Antibody variants against a bacterial DUF2283 domain-containing protein

Our target is a bacterial DUF2283 domain-containing protein, or possibly one domain of it: MKITVDKETDTLYFRLDENKIVESEEVRPGVIFDYDENDAVIGVEFLNVSSRTTKEDLSNMQFESA

Our starting binder is an antibody Fv: VH: EVQLVQSGAEVKKPGESLKISCKGSGYTFDNYRIGWVRQMPGKGLEWMGIIITGNGQTRYSPSFQGQVTISADKSITTAYLQWSSLKASDTAMYYCARRDPGNTIGYEHWGQGTLVTVSS VL: DIVMTQTPLSSPVTLGQPASISCRSSQSLVDILGINTLYWLQQRPGQPPRLLIYEGSKRLSGVPDRFSGSGAGTDFTLKISRVEAEDVGVYYCMQNEQFPPTFGGGTKVEIK

Backbone model:
Amino acid sequence: MKITVDKETDTLYFRLDENKIVESEEVRPGVIFDYDENDAVIGVEFLNVSSRTTKEDLSNMQFESA
Amino acid sequence: EVQLVQSGAEVKKPGESLKISCKGSGYTFDNYRIGWVRQMPGKGLEWMGIIITGNGQTRYSPSFQGQVTISADKSITTAYLQWSSLKASDTAMYYCARRDPGNTIGYEHWGQGTLVTVSS
Amino acid sequence: DIVMTQTPLSSPVTLGQPASISCRSSQSLVDILGINTLYWLQQRPGQPPRLLIYEGSKRLSGVPDRFSGSGAGTDFTLKISRVEAEDVGVYYCMQNEQFPPTFGGGTKVEIK
């Protein structure tokens, strides 16, 4: 899984795998799902991320495996 | 093969409107961003703004906010840059360039450029 | 805005000799993931810009290995180990750490 912050579009992006994205859909305002050829969600885009959180909170992301 | 094909050169007078185009092919248009870059004659590159082609959301450099409009038509895989009232200082080469969502690689694919000449 | 300063403005080089281009940013280009958000582009005469290097040092596929990027933070360098005739053009650095993205003023590489 790859996580990036796109400064040009103010987007937080979760890429779940490296399969080809064949379709994208804005499922709610500011939330885009990216799909592969099997209709699986392989990417999630959060737009306007600077209005949702801070740079400090983004730099302190925690990952926990249960 | 990824291609960005821009509309042809334009010669205009101050005060006229203009809409130039950037047609993408060889990829899923909705997945990517299209940015616009200005190059004034004999000068360097200036980033103007970007569109998320999937939903039409735009973001502009402060220097170009209110000066131009960026748009896209997904049904014909085309992005646009437009002026409501051209000025002589808009004389420049304009490039479109494609970029992935969330990828740090950058602008890997560029259009051939559209020369806009604005003179009285 | 982050100011990008390139030196030299012009770099006349004898064919087969190295060229070195410097780019300095007014602020660190290291993002929250520790990545240098610095790009190098080439513009050959009469052509659109072409991306060569991303993340300060990573070469795009298809870019000859005579091109190398180095540096970190605020100081970056593009080197051409042996300049060829096709390398003539203007080279730009670009940052994408802070909105809006900004370019350096360009460095012209030419054969003398």

Numbering runs sequentially along each chain. I call antibody residues heavy or light, and residues without either word belong to the target. Every structure and outcome here comes from a prediction model, and none is measured.

The site centers on the target loop of K7, E8 and T9. Heavy R99 forms salt bridges with D6 and E8, while heavy Y107 and light N96 hydrogen-bond to E8. Further out, heavy R33 pairs with E45, light E97 pairs with K7, heavy N31 meets I21 and S24, and light I32 rests against the helical residues L58 and S59.

Round 1. Light N96R, in CDR-L3, ranks higher than the start. The asparagine touches E8 and hydrogen-bonds to it, whereas the arginine forms a salt bridge. A positive charge plausibly suits this acidic spot, though new contacts from heavy F29 to I21 and V22 may contribute too. We carry the mutation forward.

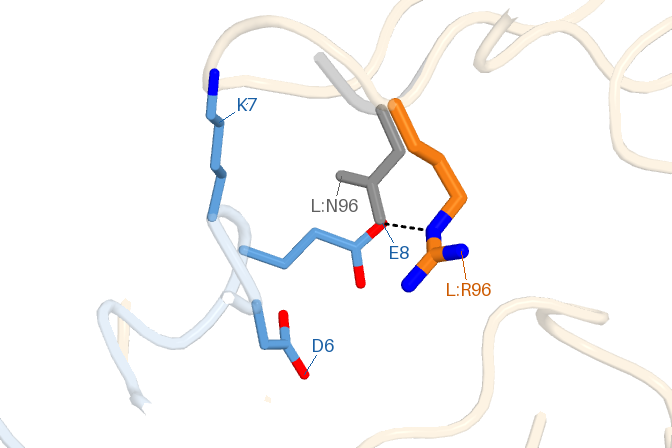
Light N96R beside D6, K7 and E8, with the old side chain in gray, the new one in orange and target residues in blue. These views use one predicted model apiece and draw its polar contacts as dashes; some don't hold up in repeat predictions, and the text doesn't count them.

Round 2. With heavy P101H, in CDR-H3, predicted binding is weaker. The proline lies against Y13, a natural pairing of a small nonpolar ring with an aromatic one. The variant cannot be placed reliably on the target, so we have no new contacts to explain the result. The proline stays.

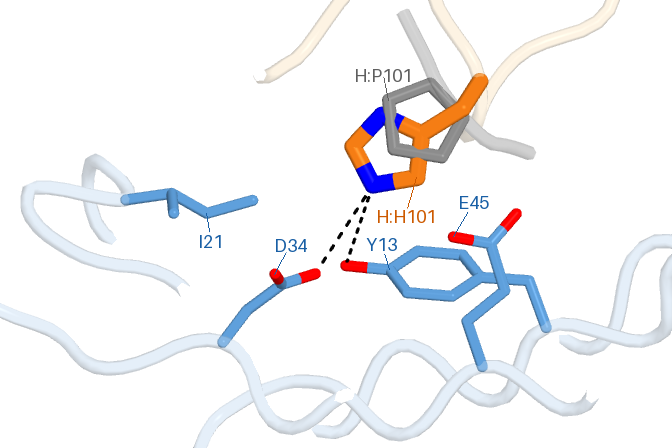
Heavy P101H with Y13, I21, D34 and E45.

Round 3. Heavy F29M and heavy N31L in CDR-H1, with heavy G102W in CDR-H3, leave the ranking about level. The methionine gives up the phenylalanine's packing on I21, V22 and E23. The leucine touches I21 and S24 but cannot make the asparagine's current hydrogen bonds to D34 and E45. Where glycine only grazes the target, tryptophan lies against Y13, R15 and I21, and its backbone bonds to T4. Gains and losses may cancel, and we keep none of these mutations.

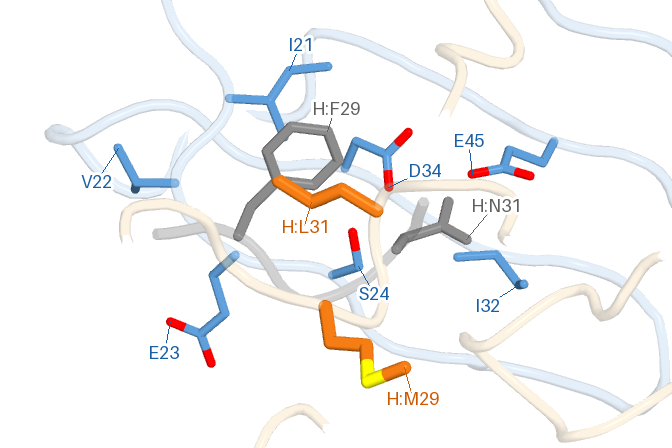
Heavy N31L and heavy F29M near I21, V22, E23, S24, I32, D34 and E45.

Round 4. Light L33F in CDR-L1 and light P101T in CDR-L3 give a design that is far superior by the score. The leucine has no lasting contact, but the larger phenylalanine reaches I3, T4, V5 and M61, a mostly hydrophobic patch. The threonine replaces proline's packing on E8 with a hydrogen bond, and framework residue heavy W47 gains a bond to E8 as well. Covering the patch and satisfying the carboxylate could both help, and this round cannot separate them. Both mutations go forward.

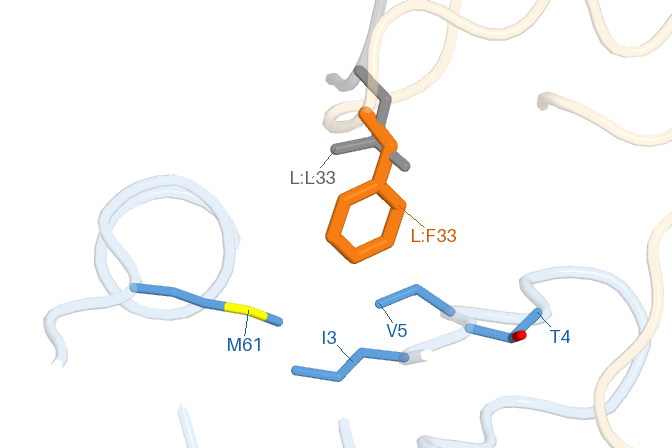
Light L33F with I3, T4, V5 and M61.

Round 5. Heavy T28V, heavy D30S and heavy N31E, all in CDR-H1, rank lower than the best design so far. The valine trades a hydrogen bond to the I21 backbone for contact with V22, and the serine, like the aspartate, only brushes S24. The glutamate touches I21 but loses the asparagine's bonds to D34 and E45. An acid is probably a poor partner for those carboxylates, although its effect is not isolated. We set the variant aside.

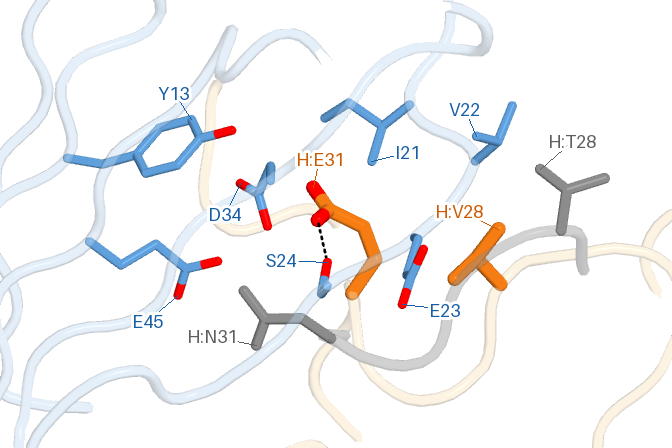
Heavy N31E and heavy T28V among Y13, I21, V22, E23, S24, D34 and E45.

Round 6. When heavy D30T is paired with light E97F, in CDR-L3, predicted binding is much weaker. Heavy position 30 loses only a marginal contact with S24. The phenylalanine bonds to K7 through its backbone, without the glutamate's salt bridge, and elsewhere heavy F29 loses its contacts with I21 and V22. A bulky ring may be unwelcome beside K7, but the contacts do not settle the cause. Neither mutation is kept.

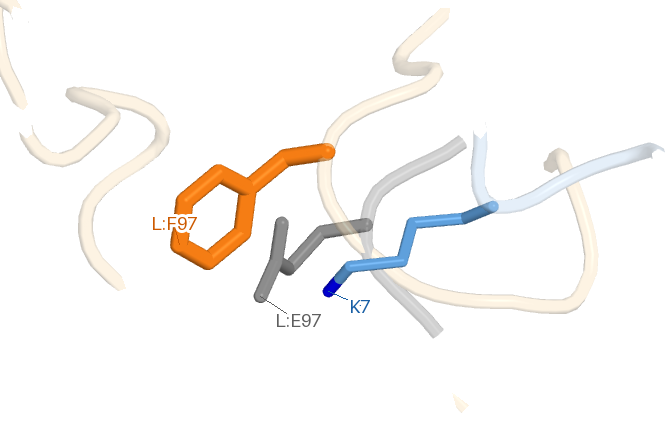
Light E97F next to K7.

Round 7. Heavy G102L with light T101H ranks far lower. In the best design so far, the glycine backbone bonds to T4 and the threonine bonds to E8. Larger side chains might crowd either place, but the modelled complex is too uncertain to tell us. We retain both smaller residues.

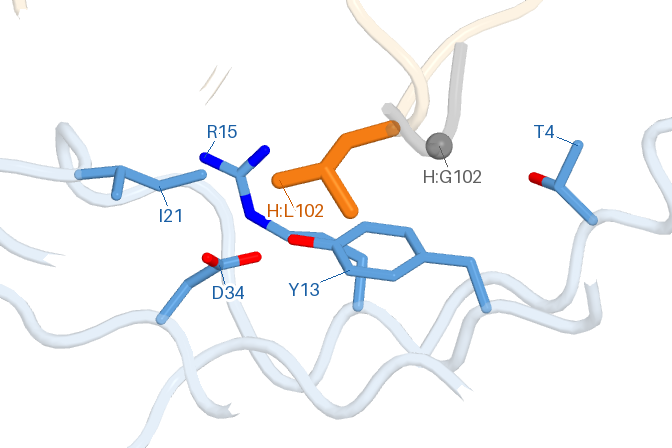
Heavy G102L, laid onto the earlier design's pose, with T4, Y13, R15, I21 and D34.

Round 8. Light R96N restores the starting residue and is far inferior by the score. The arginine at this stage forms salt bridges with both D6 and E8, while the asparagine merely rests against E8. In this background, the loss of those polar interactions seems costly. The arginine remains.

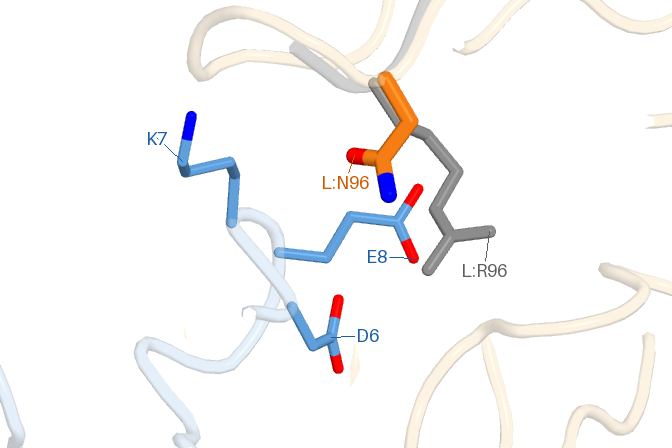
Light R96N beside D6, K7 and E8.

Round 9. Heavy F29K leaves predicted binding essentially unchanged. The lysine still touches I21, but gives up V22 and E23 and brings its positive charge close to R15. Meanwhile heavy D30 gains a hydrogen bond to S24, which may offset the cost. We do not adopt this variant.

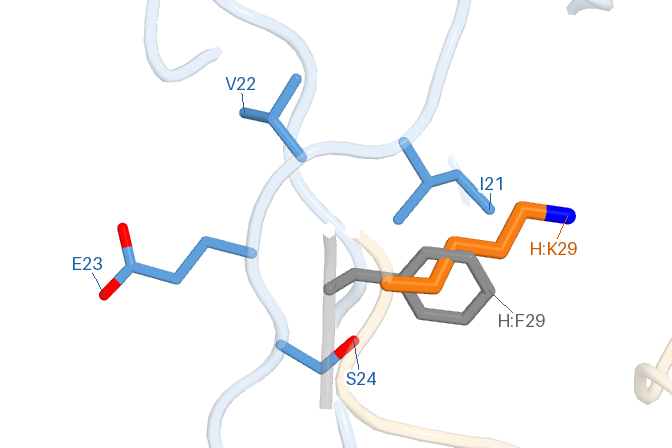
Heavy F29K with I21, V22, E23 and S24.

Round 10. Heavy F29K, heavy G54L and light R96N together rank higher. The lysine again keeps contact with I21. In CDR-H2, the glycine hardly reaches I32, whereas the leucine settles against S24, E25 and I32. The asparagine gives up the arginine's salt bridges, but this time it hydrogen-bonds to D6 and the E8 backbone. Taken singly, the lysine is neutral and the asparagine is strongly unfavorable, so the leucine's packing is a likely contributor, though we have not seen it alone. All three mutations go forward.

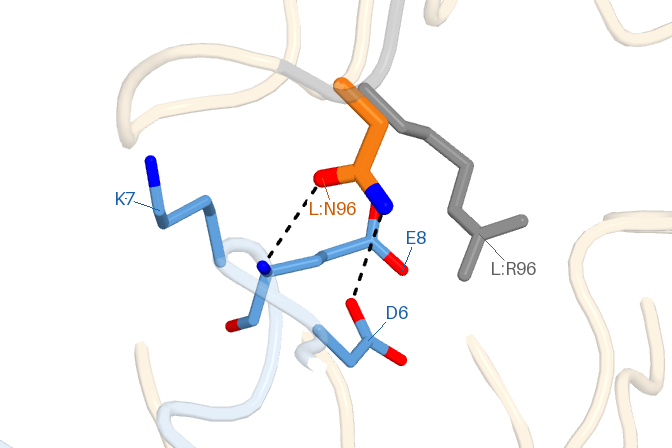
Light R96N in this combination, with D6, K7 and E8.

Round 11. For heavy R33T in CDR-H1 plus heavy P101R, predicted binding is far weaker. Heavy R33 bonds to T11 and pairs with E45, while the threonine only skims E8 and T9. The new arginine takes over the E45 salt bridge and bonds to T9, but the proline's contact with Y13 disappears, and heavy W47 lets go of E8. Supplying the same charge from another loop apparently cannot replace the original arrangement. We discard both mutations.

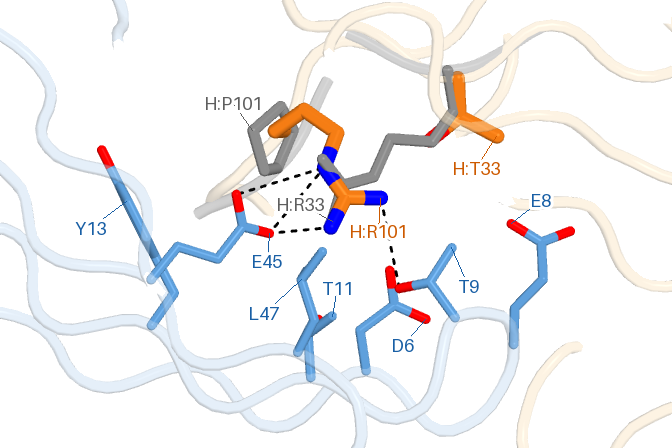
Heavy P101R and heavy R33T amid D6, E8, T9, T11, Y13, E45 and L47.

Round 12. Heavy R99N and heavy N103D in CDR-H3, with light F99W in CDR-L3, rank much lower. The short, neutral asparagine scarcely reaches D6 and E8, so the arginine's salt bridges vanish. The aspartate loses faint contacts with K2 and T4, and the tryptophan leans on E8 as the phenylalanine does. I suspect that removing positive charge from this acidic center matters most, but the mutations come together. None is retained.

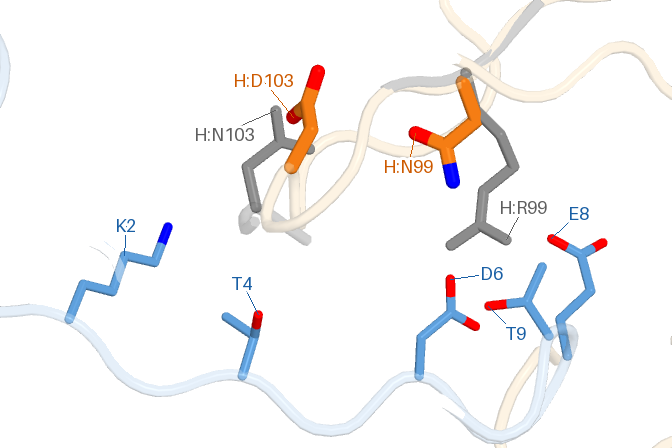
Heavy R99N and heavy N103D with K2, T4, D6, E8 and T9.

Round 13. Heavy T28S with heavy D30T is about equal by the score. Heavy position 28 exchanges packing on K20 for a glancing contact with V22, and heavy position 30 loses its hydrogen bonds to S24. These contacts seem to count for little, though heavy L54 newly touching E26 could compensate. The best design so far stands.

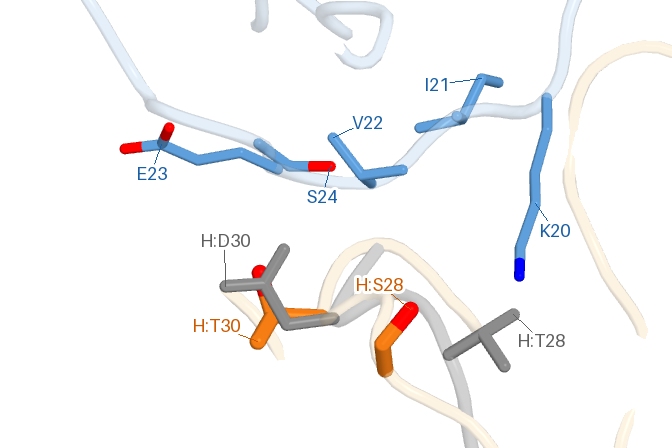
Heavy D30T and heavy T28S along K20, I21, V22, E23 and S24.

Round 14. Heavy G102S, light F33L and light T101H make predicted binding much weaker. The serine goes beyond glycine's faint contacts, touching Y13 and bonding to R15. The leucine only grazes I3 and V5, leaving much of the phenylalanine's patch uncovered. The histidine preserves the threonine's contacts with E8, but heavy W47 loses its own. The exposed patch and the disturbance around E8 are both plausible causes. We leave all three behind.

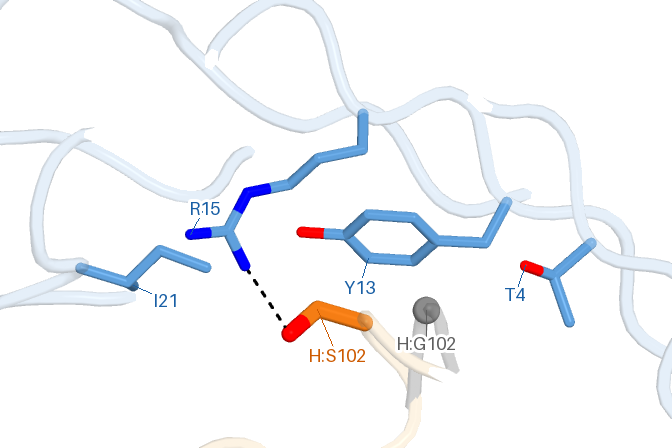
Heavy G102S near T4, Y13, R15 and I21.

Round 15. Light E97A ranks about the same as the best design so far. The glutamate holds K7 through a salt bridge and a backbone hydrogen bond, while the alanine hardly meets it. The salt bridge therefore looks dispensable here, and its loss alone is unlikely to explain round 6. The glutamate stays.

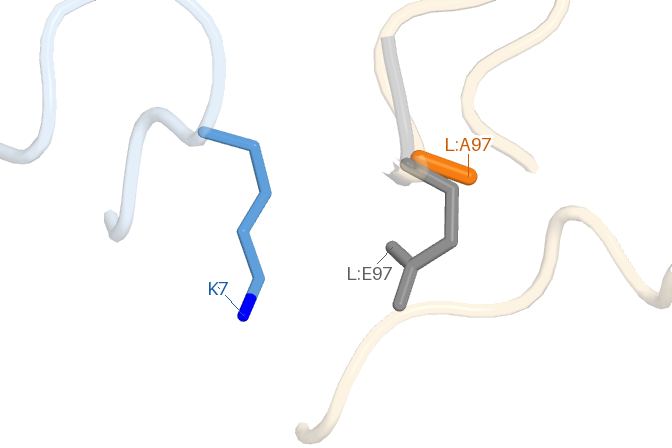
Light E97A next to K7.

The overall best is the design from round 10. It differs from the start by heavy F29K, heavy G54L, light L33F and light P101T, with light position 96 back at asparagine. It ranks far higher than the start, and its interface is predicted with confidence.

Here is its sequence: VH: EVQLVQSGAEVKKPGESLKISCKGSGYTKDNYRIGWVRQMPGKGLEWMGIIITLNGQTRYSPSFQGQVTISADKSITTAYLQWSSLKASDTAMYYCARRDPGNTIGYEHWGQGTLVTVSS VL: DIVMTQTPLSSPVTLGQPASISCRSSQSLVDIFGINTLYWLQQRPGQPPRLLIYEGSKRLSGVPDRFSGSGAGTDFTLKISRVEAEDVGVYYCMQNEQFPTTFGGGTKVEIK

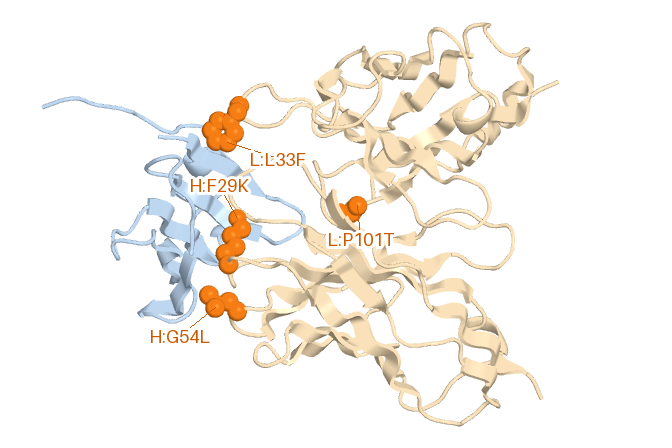
The whole final complex, with the target in pale blue, the binder in pale orange and side chains that differ from the start as orange spheres.

So what does this target want? The predictions favor positive charge and hydrogen-bond donors around D6 and E8, supplied by heavy R99, heavy Y107, heavy W47 and light T101. Light position 96 can be arginine or asparagine, with asparagine faring well in the combination where it bonds to both D6 and E8. At E45 and D34, the favored arrangement has arginine at heavy 33 and a neutral amide at heavy 31.

Around that polar center, the predictions favor hydrophobic cover: an aromatic ring at light 33 over I3, V5 and M61, leucine at heavy 54 against I32, and proline at heavy 101 against Y13. Heavy positions 28 to 30 are more forgiving, and light 97 tolerates alanine.

They disfavor removing heavy R33 or heavy R99, placing an acid at heavy 31, replacing heavy P101 with a large polar residue, and putting phenylalanine at light 97 or histidine at light 101. Most of these preferences come from combined mutations, so each is an inference that may depend on the rest of the design.